Engineer: The binder covers a helix, a strand edge and nearby loops on a DUF3168 domain-containing protein.

Target: MSVNFIHDFHMSIYNLLSGEPDIRLSVDRIYISVVQDAKYPFLLVNILKVENISRLGQDIYQVEFEISAFARDKNQGLLTLLAEKITNKLTANSCILQDYIVAGMKACNINFQRSSDLITTKLTIDYKALLKENRISKNCNKGG

Starting minibinder: DVIYFRQAKVIRRGKTYYGTLFERDGRLLFMYYPDYEDYELMDLTKYKFRLTQEGDVITVDVND

Backbone model:
Amino acid sequence: MSVNFIHDFHMSIYNLLSGEPDIRLSVDRIYISVVQDAKYPFLLVNILKVENISRLGQDIYQVEFEISAFARDKNQGLLTLLAEKITNKLTANSCILQDYIVAGMKACNINFQRSSDLITTKLTIDYKALLKENRISKNCNKGG
Amino acid sequence: DVIYFRQAKVIRRGKTYYGTLFERDGRLLFMYYPDYEDYELMDLTKYKFRLTQEGDVITVDVND
Repeated sequence: MSVNFIHDFHMSIYNLLSGEPDIRLSVDRIYISVVQDAKYPFLLVNILKVENISRLGQDIYQVEFEISAFARDKNQGLLTLLAEKITNKLTANSCILQDYIVAGMKACNINFQRSSDLITTKLTIDYKALLKENRISKNCNKGG
Repeated sequence: DVIYFRQAKVIRRGKTYYGTLFERDGRLLFMYYPDYEDYELMDLTKYKFRLTQEGDVITVDVND
């Protein structure tokens, strides 16, 4: 399993969210790695797990990823709207990957949790995606 | 065959890198995005380091 496809998938999700004005303009920034001193509200796209579930000679991967949104004070309505916008965006689009086709992508859990400081609310949307290797584009480094 | 990814930061030679930590083929690897256009890999298997955890984030303090 190539590390490069994990990067491509991670960035494709980031690019889908960043390219949607209703999402991008609702937050200060969208992150793809842990943050320090982030300005609220913000999103975090996090790859959690990649599993090879290939069968009968097909290379198939299940990717579990998570989109988190963090907001403070009276922005609880913002997180509800973001959950709708994010799920709509990801349902309506296939990620464009170099070597893989996204065969399916589905939200598995949507959760709102208030932090112990009682002023920060976290939205978490857990996703599972099925990626099939695109055998037509089985490229190494040498093109034609 | 399953790879789990953990949120992590790596501190090395006074710089802090943010990314994700995973294990593959007996190697401890750290993937990070310096400019969000490309990724880089740091193979931590060969380094001496200290691990701490703050919430859900693992900190790797590299001693080299």

Each mutant alters the template, the best binder so far. What is our evidence?

Analyst: All structures and binding outcomes here are computed, not measured.

Engineer: With methionine in place of Ile3 and isoleucine in place of both Phe5 and Val57, is binding up, down or flat?

Analyst: Predicted sharply down. In the template, Ile3 and Phe5 pair with the target's strand, Phe5 lies against target Ile6 and Ile47 through Val50, and Val57 meets target Val34. The mutant has no reliable placement, and no single substitution can be blamed.

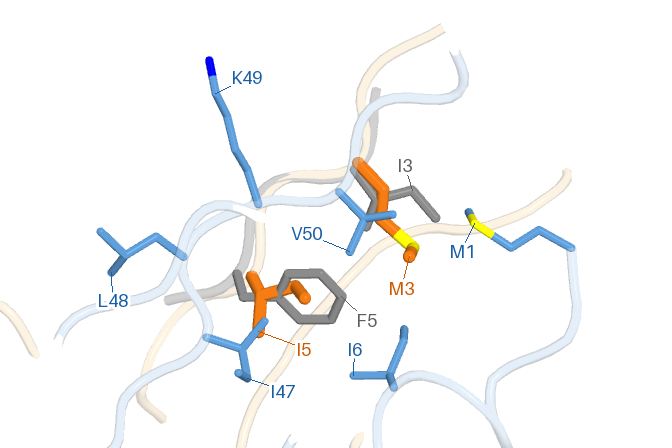
Isoleucine in place of Phe5 and methionine in place of Ile3 (old gray, new orange), with target Met1, Ile6 and Val50 (blue). In every panel, a dashed line is a polar contact in that particular model; some don't hold up in repeat predictions, and the text doesn't count them.

Engineer: Does tyrosine in place of Phe22 raise, lower or preserve binding?

Analyst: Lowers it, as modelled. Either ring touches target Val3, but binder Met31 and Tyr39 lose that contact, and Tyr39 trades packing on target Asn4 for a hydrogen bond. The added hydroxyl may unsettle this hydrophobic cluster.

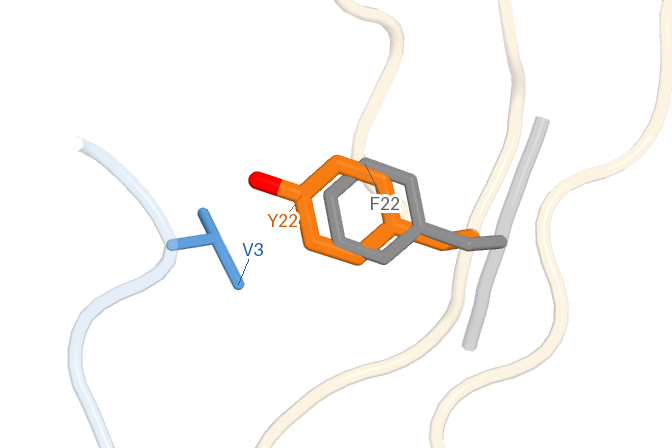
Tyrosine in place of Phe22, with target Val3.

Engineer: True or false: aspartate in place of Tyr36 weakens binding.

Analyst: True, by prediction. This loop tyrosine rests against target Tyr14, Tyr31 and Ile32 and hydrogen-bonds to Ile32's backbone. Aspartate only grazes target Arg29, probably being too short and polar for the patch.

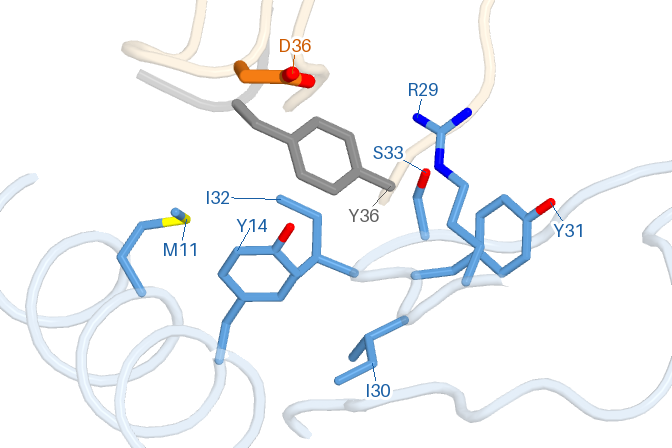
Aspartate in place of Tyr36, with target Tyr14, Arg29 and Ile32.

Engineer: Do tyrosine in place of Phe5, leucine in place of Tyr18 and isoleucine in place of Val57 strengthen or weaken the grip?

Analyst: They greatly weaken the predicted grip, leaving no dependable pose. Template Tyr18 touches target Val34 and hydrogen-bonds to target Gln36. Leucine cannot make that bond, though its share of the loss is unknown.

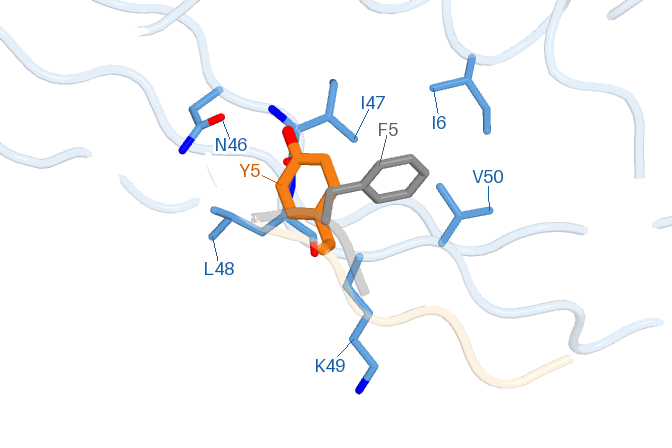
Tyrosine in place of Phe5, overlaid on the earlier pose, with target Ile6 and Ile47.

Engineer: Is leucine in place of Tyr33 beneficial, detrimental or neutral?

Analyst: Detrimental, as computed. Leucine keeps this loop's contacts with target His7 and Ile32, while binder Arg24 stops packing against target Met1. The contacts do not clearly explain the decline.

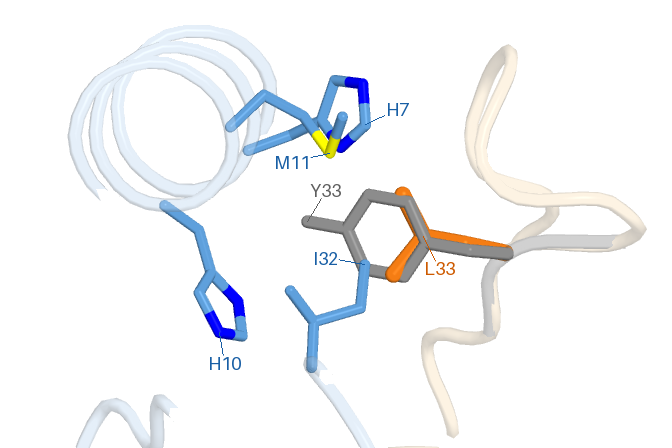
Leucine in place of Tyr33, with target His7 and Ile32.

Engineer: Binding with glutamate in place of Arg24, glycine in place of Asp38 and phenylalanine in place of Tyr39: up, down or flat?

Analyst: Predicted far down, with placement uncertain. Template Arg24 donates a hydrogen bond to target Met1's backbone, which glutamate's side chain cannot do. Binder Tyr39 covers target Val3, Asn4 and His7, and a neighbouring glycine might loosen its loop. These effects cannot be separated.

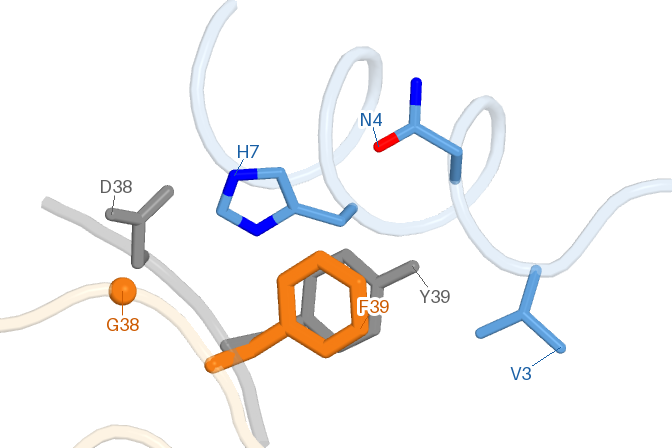
Phenylalanine in place of Tyr39 and glycine in place of Asp38, overlaid on the earlier pose, with target Val3, Asn4 and His7.

Engineer: Do valine in place of Phe5, leucine in place of Gln7 and lysine in place of Ala8 raise, lower or preserve binding?

Analyst: They lower predicted binding greatly, and no convincing complex emerges. Template Gln7 touches target Val34 and Asn46, while Ala8 has no steady partner. Losing the ring may matter, but all three alter the first strand together.

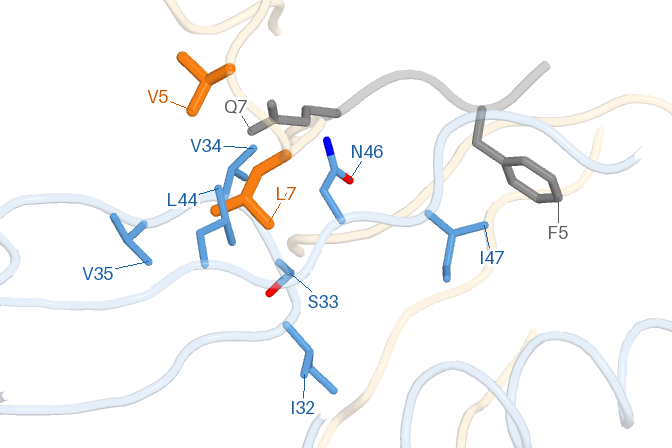
Valine in place of Phe5 and leucine in place of Gln7, overlaid on the earlier pose, with target Val34, Asn46 and Ile47.

Engineer: True or false: arginine in place of Tyr4, methionine in place of Arg24 and isoleucine in place of Tyr36 weaken binding.

Analyst: False; predicted binding is about equal, and the template stays. Arginine still touches target Lys49 despite their like charges, methionine moves from target Met1 to Ser2 and Val3, and isoleucine retains only target Tyr14. Gains and losses may cancel.

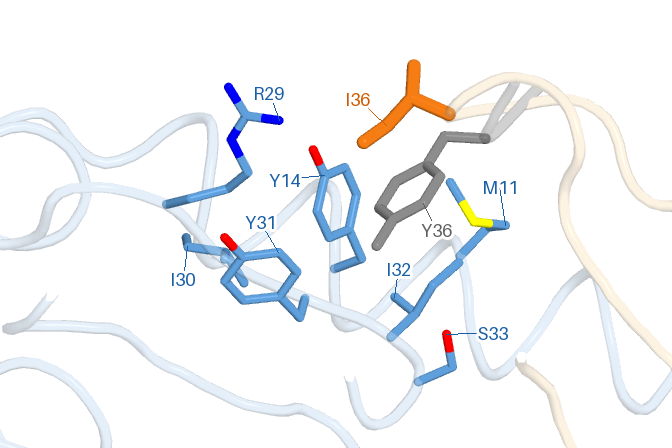
Isoleucine in place of Tyr36, with target Tyr14, Tyr31 and Ile32.

Engineer: Do phenylalanine in place of Tyr18, glutamate in place of Arg24 and asparagine in place of Tyr36 tighten or loosen the grip?

Analyst: They loosen the modelled grip severely, with no trustworthy pose. The original side chains hydrogen-bond to target Gln36, Met1 and Ile32 respectively, so several anchors may fail together.

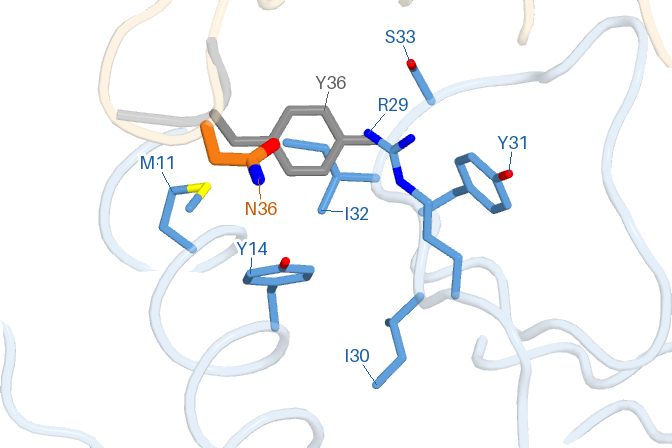
Asparagine in place of Tyr36, with target Tyr14, Tyr31 and Ile32.

Engineer: Choose a label for tyrosine in place of Phe5 alone: beneficial, detrimental or neutral.

Analyst: Strongly detrimental, by prediction. One added hydroxyl leaves the binder without a reliable placement. The site around target Ile6, Ile47 and Val50 probably offers it neither room nor a polar partner.

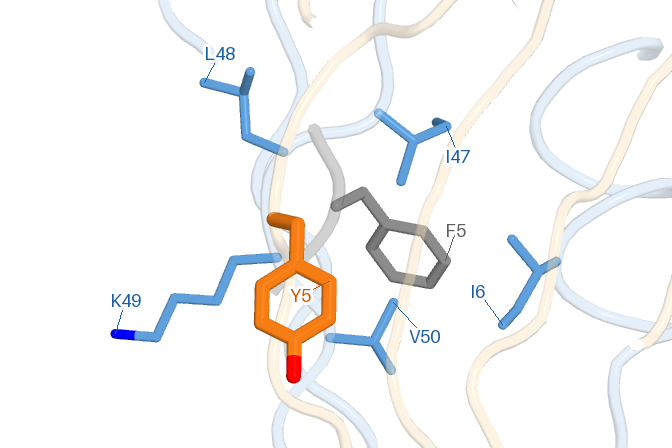
Tyrosine in place of Phe5, overlaid on the earlier pose, with target Ile6, Ile47 and Val50.

Engineer: With asparagine in place of Thr20, glutamine in place of Arg24 and lysine in place of Arg27, is binding up, down or flat?

Analyst: Predicted up, and this becomes the template. Unlike threonine, Asn20 brushes target His10, Ile32 and Asn46. Glutamine keeps the hydrogen bond to target Met1 without the packing, and binder position 27 still lacks a steady contact. No substitution earns the credit alone.

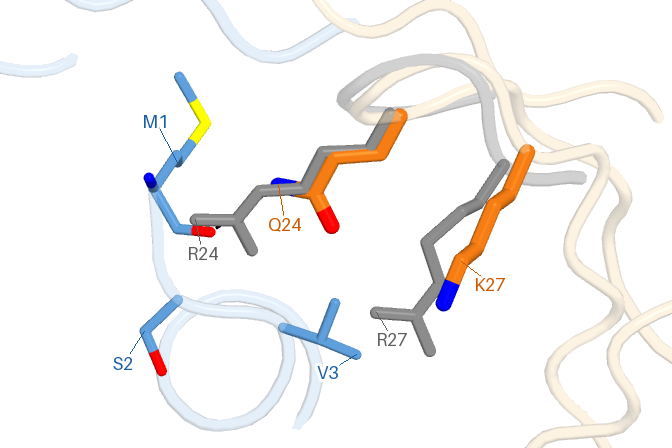
Glutamine in place of Arg24 and lysine in place of Arg27, with target Met1, Ser2 and Val3.

Engineer: Does serine in place of Tyr36 raise, lower or preserve binding?

Analyst: Lowers it, as computed. Serine merely skims target Met11, giving up the aromatic packing and the bond to target Ile32. Its hydroxyl presumably cannot reach as far as tyrosine's.

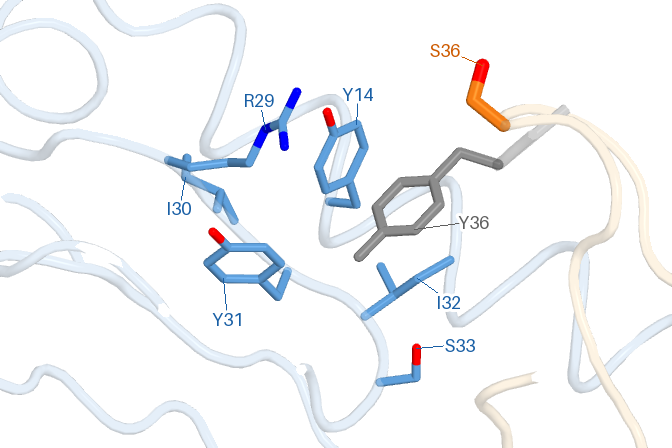
Serine in place of Tyr36, with target Tyr14, Tyr31 and Ile32.

Engineer: True or false: with histidine in place of Asp1, the mutant binds less well than the template.

Analyst: True, as modelled. The backbone bond to target Asn52 persists, and binder Phe5 regains a contact with target Lys49, so the contacts leave this loss unexplained.

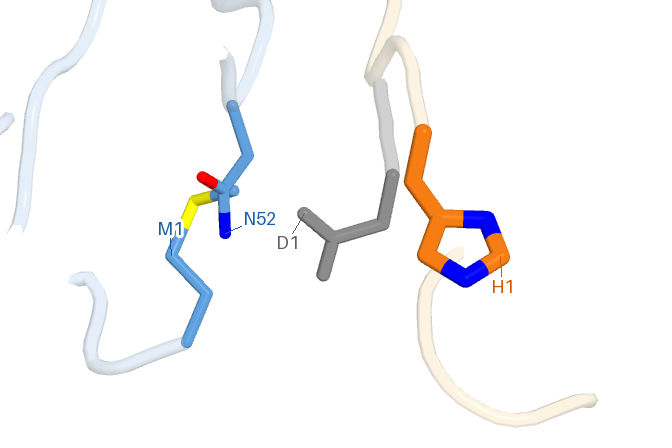
Histidine in place of Asp1, with target Met1 and Asn52.

Engineer: Does tryptophan in place of Tyr36 strengthen or weaken the grip?

Analyst: Weakens it, by prediction. Tryptophan loses target Tyr14, Tyr31 and Ile32 and finds no lasting replacement. Being aromatic seems insufficient without tyrosine's shape and hydroxyl.

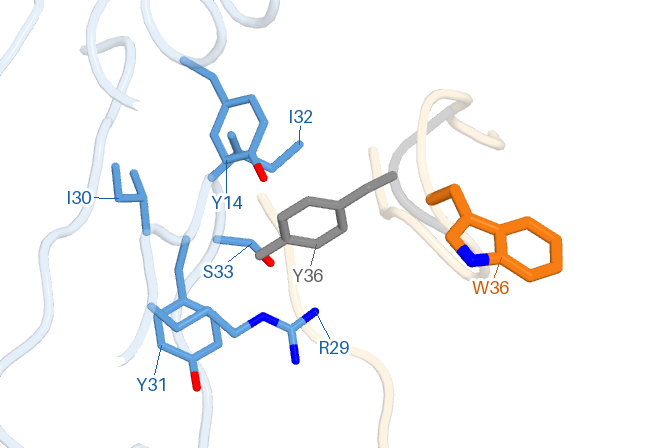
Tryptophan in place of Tyr36, with target Tyr14, Tyr31 and Ile32.

Engineer: Is histidine in place of Asp38 beneficial, detrimental or neutral?

Analyst: Beneficial, as computed, and it joins the template. Either residue only grazes target His7, but binder Tyr36 gains a backbone hydrogen bond to that histidine. The benefit may be indirect, through a better-seated loop.

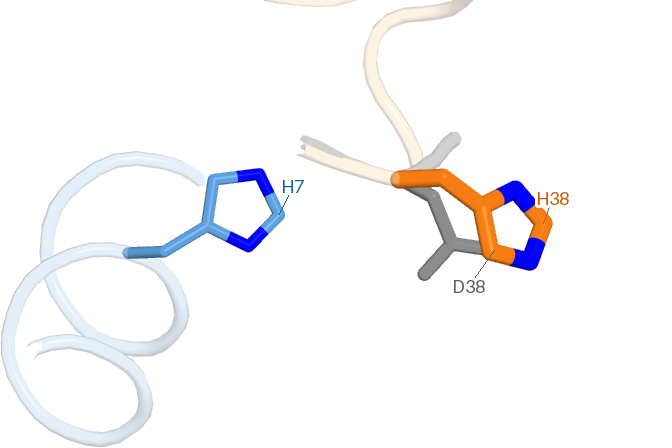
Histidine in place of Asp38, with target His7.

Engineer: Binding with alanine in place of Val2: up, down or flat?

Analyst: Predicted about flat, so the template stays. Alanine still touches target Lys49 and Glu51, suggesting that valine's extra bulk adds little.

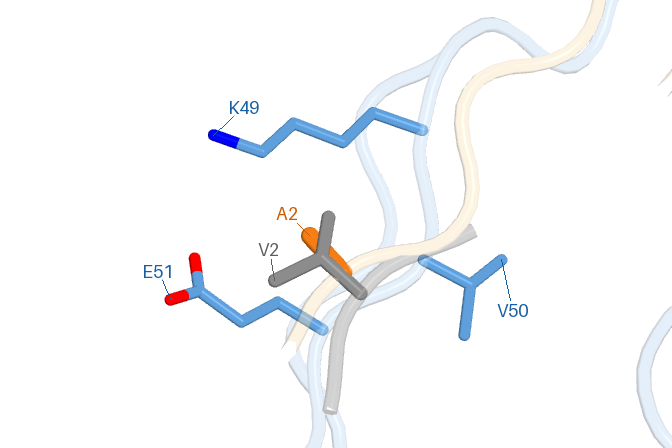
Alanine in place of Val2, with target Lys49 and Glu51.

Engineer: Which design is best overall?

Analyst: The one carrying Asn20, Gln24, Lys27 and His38, predicted to bind far better than the start, with a confidently modelled interface: DVIYFRQAKVIRRGKTYYGNLFEQDGKLLFMYYPDYEHYELMDLTKYKFRLTQEGDVITVDVND

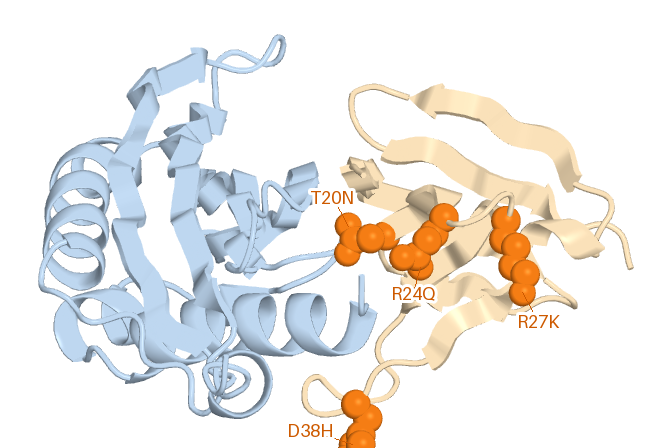
The final complex, target pale blue and binder pale orange, with substituted side chains as orange spheres.

Engineer: What does this target want from a binder?

Analyst: The predictions favor backbone pairing of binder positions 1, 3 and 5 with target Asn52, Val50 and Leu48, with phenylalanine at 5 against the hydrophobic surface. They favor tyrosine at 36, reaching target Tyr14, Tyr31 and Ile32, and a cluster of binder Phe22, Met31 and Tyr39 around target Val3.

Polar side chains complete the final model: binder Tyr18, Asn20 and Gln24 hydrogen-bond to target Gln36, Asn46 and the Met1 backbone, and binder Asp56 forms a salt bridge with target Lys122. Histidine is preferred over aspartate at binder position 38, while position 2 tolerates alanine.

In the binder, the predictions argue against added hydroxyls at 5 or 22, leucine at 33, histidine at 1, and small polar residues or tryptophan at 36. Glutamate at 24 is also suspect, though it appears only alongside other substitutions.